Binder notes: a minibinder on UPF0102 protein SAMN02745885_00201

The chemical problem here is a site that asks for three things at once. One part is a greasy patch, formed where helices of the target lie against its sheet, and it wants nonpolar and aromatic side chains. Beside it runs a strand with exposed backbone, which wants a partner strand to hydrogen-bond with. Around both sit tyrosines and acidic residues, which can hold a polar or positively charged side chain but offer little to a badly placed one. A binder has to satisfy all three without letting one contact pull another out of register.

The target is UPF0102 protein SAMN02745885_00201 from Carboxydocella; the sequence shown may be one domain of it. The binder is a 78-residue minibinder. Every structure and every effect on binding described here was computed, and none was measured.

Target sequence: MKKKELGNLGEEIAAQYLAQQGYKIIARNLKLKKGEVDILCKDSENNLVLVEVKTCSKFSPVPAIENITRVKKNRLRRLWQELTSIYNCDNGYIMAIAIYYEGHETNIMAYILD

Starting binder sequence: SPKRRRSPNYWAWAQIAENPEIRKVIIKALALAVDAHRYGMSKEEVRRLAREIKEEGRKLGWKIRIGRFGYDEEEEEQ

Backbone model:
Amino acid sequence: MKKKELGNLGEEIAAQYLAQQGYKIIARNLKLKKGEVDILCKDSENNLVLVEVKTCSKFSPVPAIENITRVKKNRLRRLWQELTSIYNCDNGYIMAIAIYYEGHETNIMAYILD
Amino acid sequence: SPKRRRSPNYWAWAQIAENPEIRKVIIKALALAVDAHRYGMSKEEVRRLAREIKEEGRKLGWKIRIGRFGYDEEEEEQ
């Protein structure tokens, strides 16, 4: 399985989770002027939610946890600002999901950015 | 992580892709990870719910880790 297929599996798992929780998925792999959004959705309270999904090998547990650095958070916030400007929306949040696959082990981490 | 396509983990990826029961357990684990972070769930409540999910995984031959304890060994209640 190639890295592209691995990333697609993680995004599909995240999309299934979001649908099961009642989120309305608006777009996947949305290309914007300032970057790409993996999943754009709304939760049951009509909040706009930007979802980033990363799949990682075992050899990057620390980078996976630390991939949400100040620089990456600033990039995600700029994408958020572009989206809220487009949709004229005031409320929402950013969700980051990290999924590890190694052997018969899977590690799942999540982070909400306000 | 560019050069690790040849690792022994390729087959595990195929199992996740093709096994809906393993994916269900992974989705339950994801739900708990998100809820724990969003709602500030107590350590006890997270460990209790995680135990059930991990047992489901164990029955399928799969080890599940949730949240920040994923690459550190989880600390069992004393």

In the starting model, the binder's helix 1 lays W13 on the target's L6, L9 and Y101. Helix 2 runs along the target's Y17, I97 and I108, with R38 reaching Y23 and Y93. The binder's strand 1, around K63 and R65, pairs with the target's strand at T106 and I108. Each design below is compared with the baseline, meaning the best design so far.

1. This design makes two substitutions in the starting binder, L30→I in helix 2 and W62→L in the loop before strand 1. Quick pass on L30→I with W62→L: the pair seems to help binding, by prediction, and both are carried into the new baseline. L30 packs against the target's Y17, I97 and I108, and I30 keeps all three. W62 rests on the target's H104 and E105 and hydrogen-bonds to T106, while L62 makes only glancing contact with T106. The binder's K63 also loses a backbone hydrogen bond with H104. The listed contacts shrink, so they don't explain the gain, and the pair can't be split into separate effects.

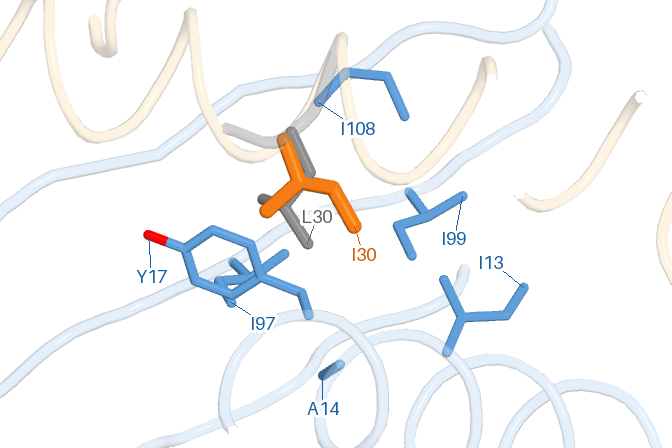
Close-up of L30→I near the target's Y17, I97 and I108, with the old side chain in gray, the new one in orange and the target's residues in blue. The close-ups each come from a single predicted structure, whose polar contacts are dashed; the discussion ignores those that don't recur across predictions.

2. The substitution is H37→E, near the end of helix 2. H37→E on the target: probable improvement, as modelled, and E37 joins the baseline. H37 packs on the target's Y111 and I112, and its side chain hydrogen-bonds to the backbone of I112. E37 gives up that bond and packs on A110 and Y111 instead. Over on helix 1, the binder's Y10 gains a hydrogen bond to the backbone of the target's N8, W13 reaches C56, and E18 packs on L6. The local exchange alone doesn't account for the gain, and the changes on helix 1 are too far away to be credited to E37 with confidence.

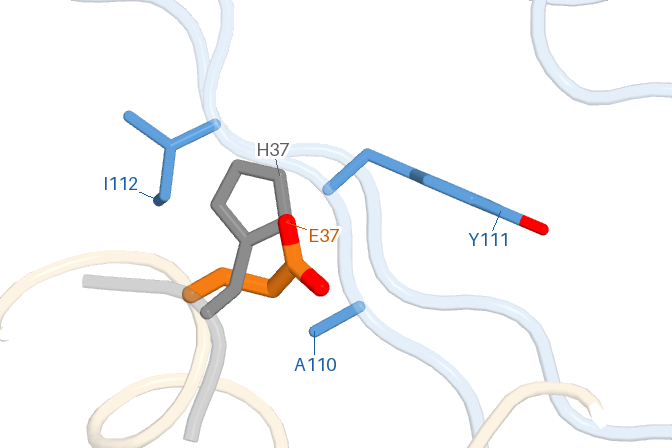
Close-up of H37→E beside the target's A110, Y111 and I112.

3. The substitution is W13→Y, in the middle of helix 1. If W13→Y were made, binding of this binder to the target would probably be compromised, so W13 stays. In the baseline, W13 is buried among the target's L9, G10, I13, T55, C56, I99, Y101 and T106. Y13 packs on M1, E5, L6 and L9 instead, and the binder's placement shifts. The side-chain hydrogen bonds from R6, N9 and Y10 to the target's backbone at G7, Y101 and L6 are lost as well. The likely reason is size: tyrosine is aromatic too, but smaller, and it doesn't cover the same patch.

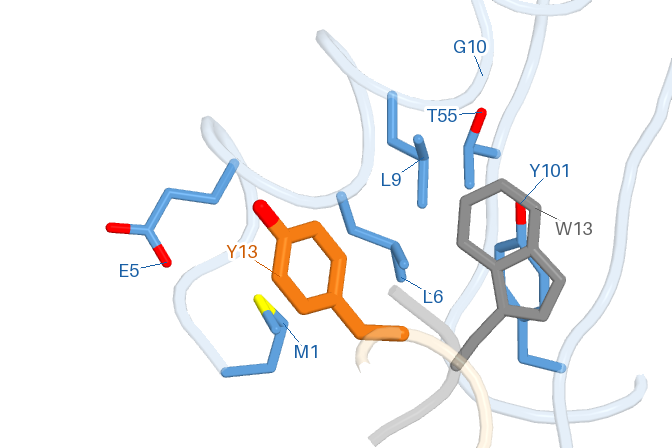
Close-up of W13→Y with the target's L6, L9, T55 and Y101 among the residues drawn.

4. Two substitutions go in together, R4→A in the loop leading into helix 1 and A12→S on helix 1. Quick pass on R4→A with A12→S: the pair seems to hurt binding in the model, and the baseline is unchanged. Neither R4 nor A4 has a steady contact with the target. A12 packs on the target's Y101, while S12 only grazes G103. The binder shifts, W13 picks up a hydrogen bond to T106, and R6, N9 and Y10 lose bonds to the target's backbone. A polar hydroxyl may suit the spot against Y101 less well than a methyl group, but this design can't divide the blame between the two changes.

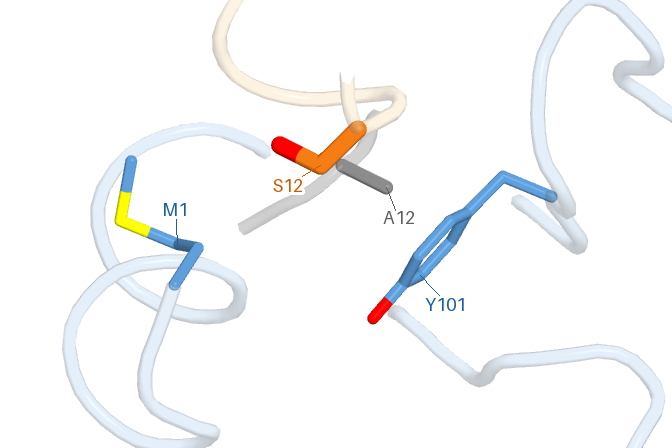
Close-up of A12→S near the target's M1 and Y101.

5. The substitution is K24→Q, at the start of helix 2. K24→Q on the target: probable wash, by prediction, and the baseline keeps K24. K24 has no steady contact with the target, and Q24 does little more than brush Q20. Some bonds on helix 1 rearrange: N9 and Y10 now pack on the target's Y101, while N9 loses its hydrogen bond to that residue's backbone and Y10 loses the one to N8. A side chain that does so little at the interface can probably change without much consequence.

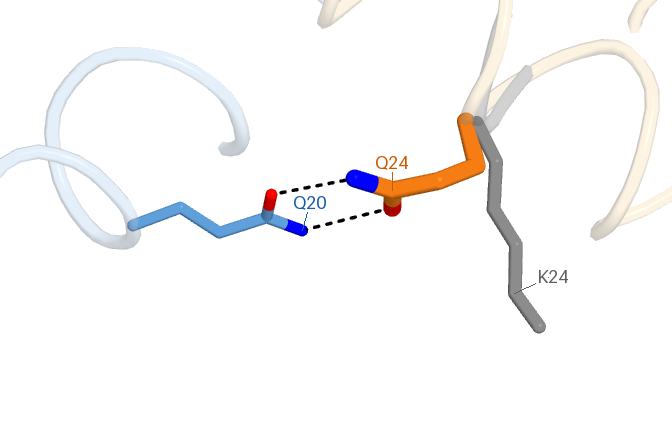
Close-up of K24→Q near the target's Q20.

6. Two substitutions on helix 1 are combined, W11→I and W13→Y. If W11→I and W13→Y were made, binding of this binder to the target would probably be compromised, and neither is kept. W11 packs on the target's L6 and G7, and I11 has no steady contact. Y13 hydrogen-bonds to the backbone of L6 and packs on L6, L9 and Y101, a smaller set than W13 covers. The binder's placement shifts again. Loss of aromatic surface is a fair inference for the pair, but W13→Y is already predicted to hurt by itself, so the share due to W11→I stays unknown.

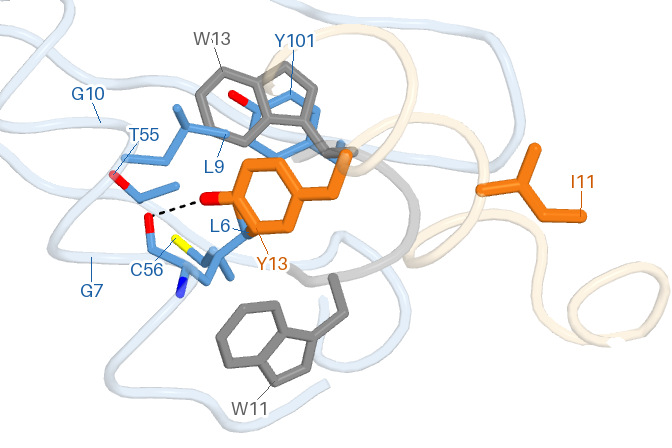
Close-up of W13→Y and W11→I with the target's L6, G7, L9, C56 and Y101 among the residues drawn.

7. Two more helix 1 substitutions are paired, Y10→E and A12→S. Quick pass on Y10→E with A12→S: the pair seems to hurt binding, as computed, and the baseline stands. The side chain of Y10 hydrogen-bonds to the target's backbone along L6, G7, N8 and L9, and its ring packs on L6, G7, T55 and C56. E10 keeps none of this and has only a slight contact with H104. S12 has no steady contact where A12 packed on Y101. Glutamate brings charge but no aromatic ring, which fits the lost packing, though the effect can't be assigned to either substitution.

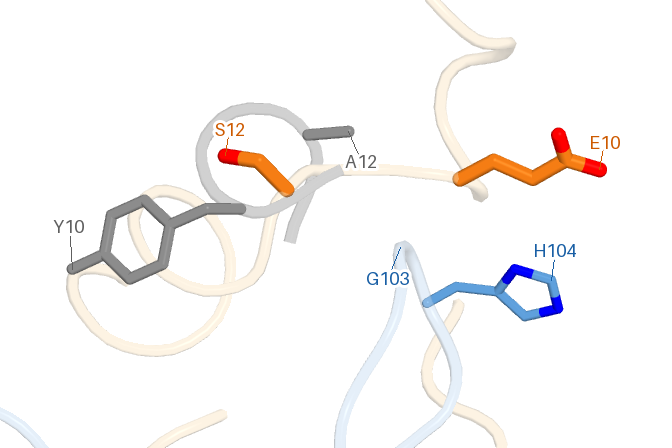
Close-up of Y10→E and A12→S near the target's G103 and H104, with the old binder laid onto the new pose.

8. This design changes both helices, with A17→S on helix 1 and I26→L on helix 2. A17→S with I26→L on the target: probable impairment, and a large one by prediction, so both are dropped. A17 lightly touches the target's L9 and I13, and S17 has no steady contact. I26 lightly touches I13 and I108, while L26 packs on both more firmly. The whole binder now sits in a different pose, so contact-by-contact comparison says little. The contacts don't show which substitution is responsible.

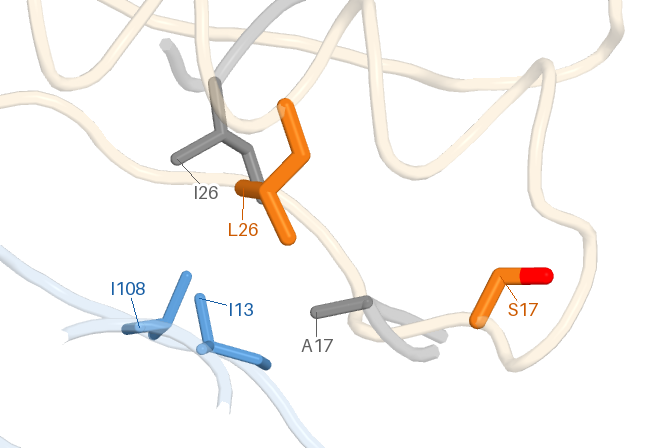
Close-up of I26→L and A17→S near the target's I13 and I108, with the old binder laid onto the new pose.

9. The substitutions are N9→Y on helix 1 and E37→Y on helix 2. If N9→Y and E37→Y were made, binding of this binder to the target would probably be badly compromised, and the baseline keeps N9 and E37. The side chain of N9 hydrogen-bonds to the backbone of the target's Y101; Y9 packs on S57, K58 and Y101 instead. Y37 packs on Y111 and I112 and hydrogen-bonds to the backbone of I112. The binder shifts, and R6 and Y10 lose bonds to the target's backbone. The added bulk at position 9 may crowd helix 1, but the two changes are not separated.

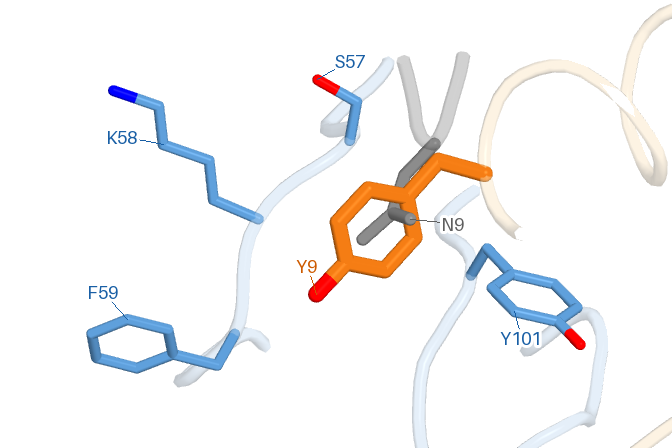
Close-up of N9→Y near the target's S57, K58, F59 and Y101.

10. The substitution is A12→S alone. Quick pass on A12→S: it seems to hurt binding in the model, so A12 remains. Contact with the target's Y101 gives way to a faint touch on G103. W13 packs on L6 and A17 on L9, and K63 regains a backbone hydrogen bond with H104, yet R6, N9 and Y10 lose bonds to the target's backbone. A polar group in a spot that holds a small nonpolar one is the likely cause. This also shows that A12→S is enough for a predicted loss without the partners it had in designs 4 and 7.

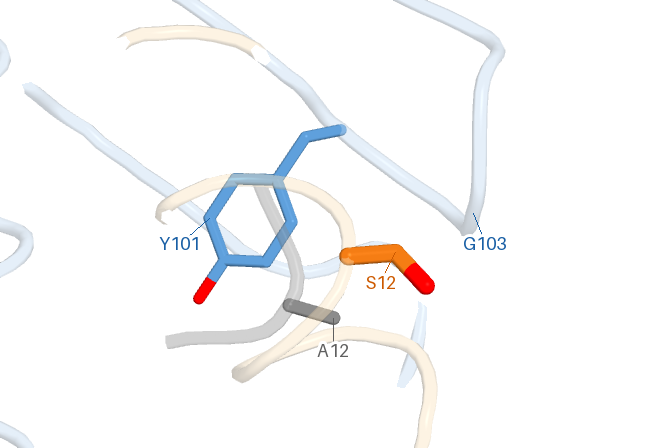
Close-up of A12→S near the target's Y101 and G103.

11. The substitution is G67→M, in the loop after strand 1. G67→M on the target: probable wash, by prediction, and G67 stays in the baseline. The backbone hydrogen bond between position 67 and the target's I108 is present either way. M67 adds packing on N107 and M109, and the binder's F69 now packs on E66, M109 and Y111. The extra contact buys no predicted gain, perhaps because the backbone bond matters more here than the side chain.

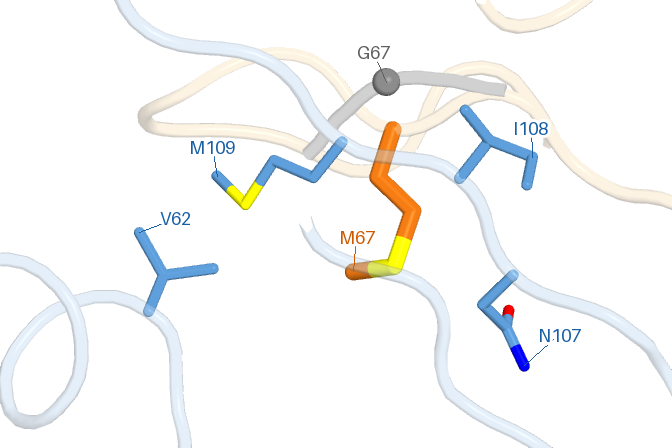
Close-up of G67→M near the target's V62, N107, I108 and M109.

12. The substitution is R68→E, in the same loop. If R68→E were made, binding of this binder to the target would probably be untouched, and the baseline keeps R68. R68 packs on the target's I65, and E68 packs on V62 and M109. N9 loses its hydrogen bond to the backbone of Y101. Reversing the charge costs nothing in the prediction, plausibly because the listed partners of this side chain are nonpolar and give its charge nothing to pair with.

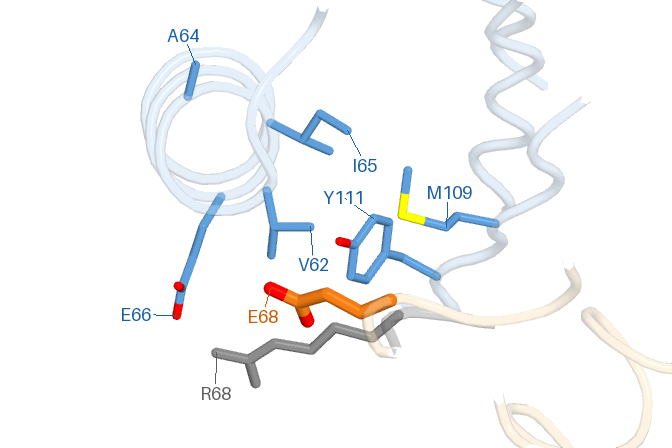
Close-up of R68→E with the target's V62, I65 and M109 among the residues drawn.

13. The substitutions are E18→K on helix 1 and I26→Y on helix 2. Quick pass on E18→K with I26→Y: the pair seems to hurt binding, as predicted, and neither is adopted. E18 packs on the target's L6, and K18 has no steady contact. Y26 makes more contact than I26, packing on I13, T106 and I108 and hydrogen-bonding to T106. Even so, R6, N9 and Y10 lose bonds to the target's backbone. New contact at position 26 doesn't make up for what goes elsewhere, and the cause can't be pinned on one substitution.

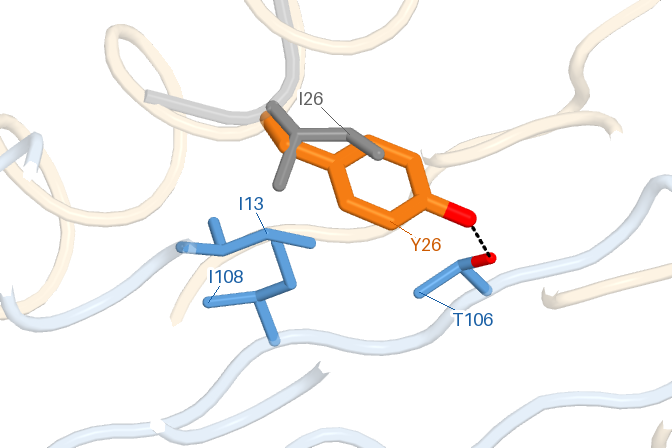
Close-up of I26→Y near the target's I13, T106 and I108.

14. The substitution is R38→Q, toward the end of helix 2. R38→Q on the target: probable impairment, by computation, so R38 is retained. R38 forms a salt bridge with the target's D43, hydrogen-bonds to Y23 and Y93, and packs on Y93. Q38 keeps a hydrogen bond to Y93 and packs on I112, but loses D43 and Y23. The binder also shifts, and R6 and Y10 lose bonds to the target's backbone. Charge is the simplest explanation, since neutral glutamine can't form a salt bridge with an aspartate.

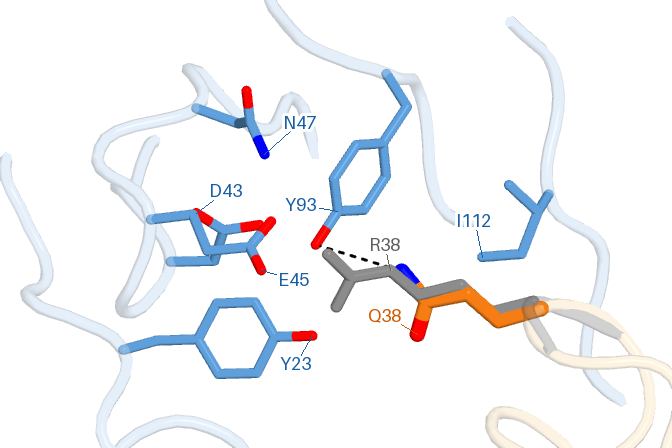
Close-up of R38→Q with the target's Y23, D43, Y93 and I112 among the residues drawn.

15. The substitutions are V34→L on helix 2 and R68→Q in the loop after strand 1. If V34→L and R68→Q were made, binding of this binder to the target would probably be untouched, and the baseline doesn't change. L34 keeps V34's packing on the target's Y17, M95 and A110 and extends to Y111 and I112. Q68 leaves I65, packs on M109 and Y111, and hydrogen-bonds to the backbone of A110. On helix 1, N9 loses its bond to Y101 and A12 its packing there. Leucine is nonpolar like valine, which fits the kept packing, though two opposing effects could also cancel.

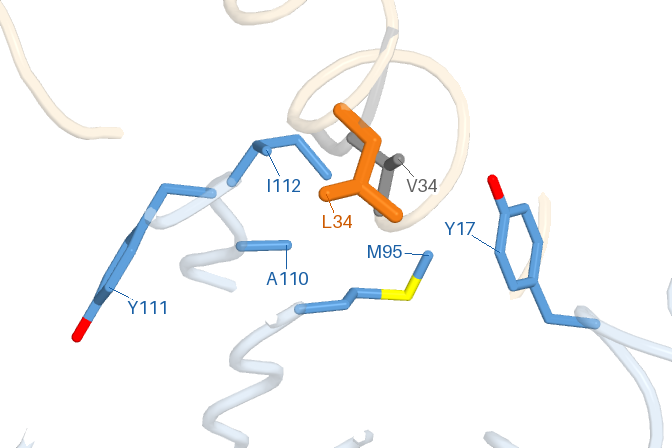
Close-up of V34→L near the target's Y17, M95, A110, Y111 and I112.

16. The substitutions are R6→I, just ahead of helix 1, and R65→K on strand 1. Quick pass on R6→I with R65→K: the pair seems to hurt binding in the model, and both are left out. The side chain of R6 hydrogen-bonds to the backbone of the target's G7, and I6 has no steady contact. K65 keeps everything listed for R65, namely packing on E105 and N107 and backbone hydrogen bonds with T106 and I108. Y10 also loses its bonds to L6 and G7. Isoleucine's side chain can't hydrogen-bond, so R6→I is the likelier culprit, but the design doesn't isolate it.

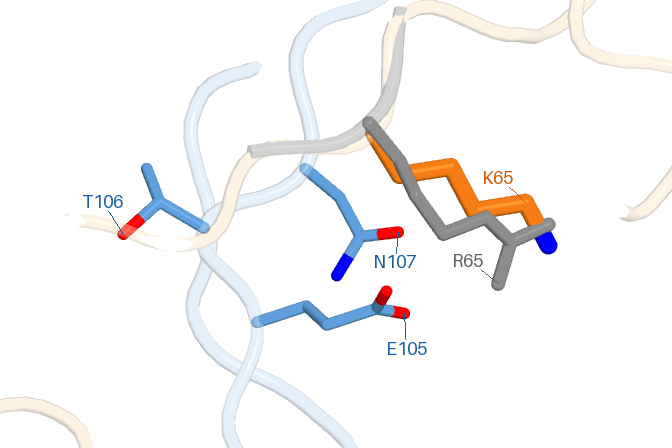
Close-up of R65→K near the target's E105, T106 and N107.

17. The substitutions are I66→S on strand 1 and R68→K in the loop after it. I66→S with R68→K on the target: probable impairment, as predicted, and the baseline stays put. I66 lightly touches the target's I108, and S66 has no steady contact. K68 packs on M109 where R68 packed on I65. The binder shifts, and R6 and Y10 lose bonds to the target's backbone. Serine gives up nonpolar surface, which may contribute, but the blame can't be divided.

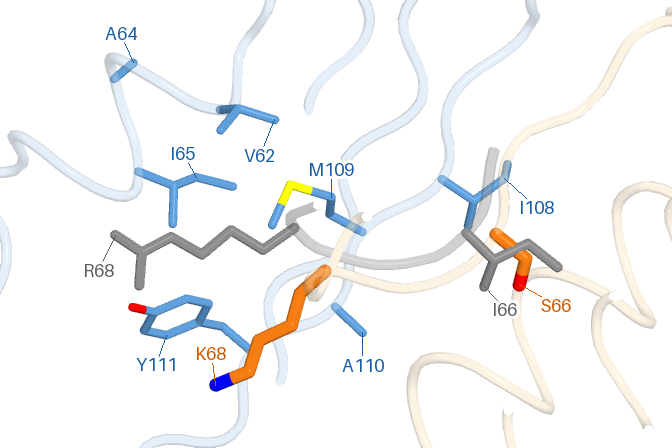
Close-up of R68→K and I66→S with the target's I65, I108 and M109 among the residues drawn.

The best design overall is the one from design 2, carrying L30→I, W62→L and H37→E. It is predicted to bind far better than the starting binder, and its modelled interface is confident.

Final binder sequence: SPKRRRSPNYWAWAQIAENPEIRKVIIKAIALAVDAERYGMSKEEVRRLAREIKEEGRKLGLKIRIGRFGYDEEEEEQ

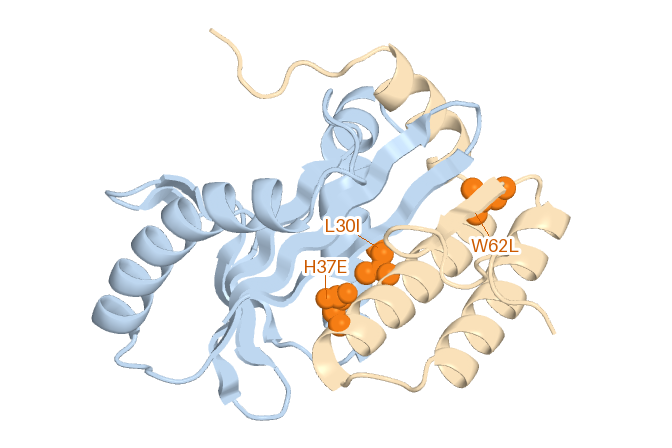
The whole final complex, with the target in pale blue, the binder in pale orange, and the side chains that differ from the start as orange spheres.

What this target wants from a binder, as far as the predictions go, is first a well-seated helix 1. Position 13 favors tryptophan, which fills the greasy patch around the target's L9, I13, I99 and Y101; tyrosine is predicted to be worse there. Position 12 favors small, nonpolar alanine against Y101, and even serine is a predicted loss. R6 and Y10 hold the target's backbone around L6 to L9. Where the binder keeps a comparable pose, every design predicted to be worse loses the R6 bond to G7, and every neutral one keeps it. That is a pattern rather than proof, since R6 and Y10 were never changed alone.

On helix 2, position 38 favors arginine, which can pair with D43 and reach Y23 and Y93. Position 37 does better with glutamate than with histidine, for reasons the contacts leave open. Position 34 appears to accept valine or leucine against Y17, M95 and A110. Isoleucine at 30 arrived together with leucine at 62, so neither can be called helpful by itself.

On strand 1 and the loop after it, the backbone pairing with T106 and I108 is the feature to preserve. Side chains at 67 and 68 look forgiving, as does position 24 on helix 2. The predictions advise against shrinking W13, putting a polar group at 12, or removing the charge at 38. They also urge caution at 9, 17, 18, 26 and 66, where changes were predicted to hurt but always came in pairs. Added contact is no guide by itself: several designs gain packing and are still predicted to be no better, or worse.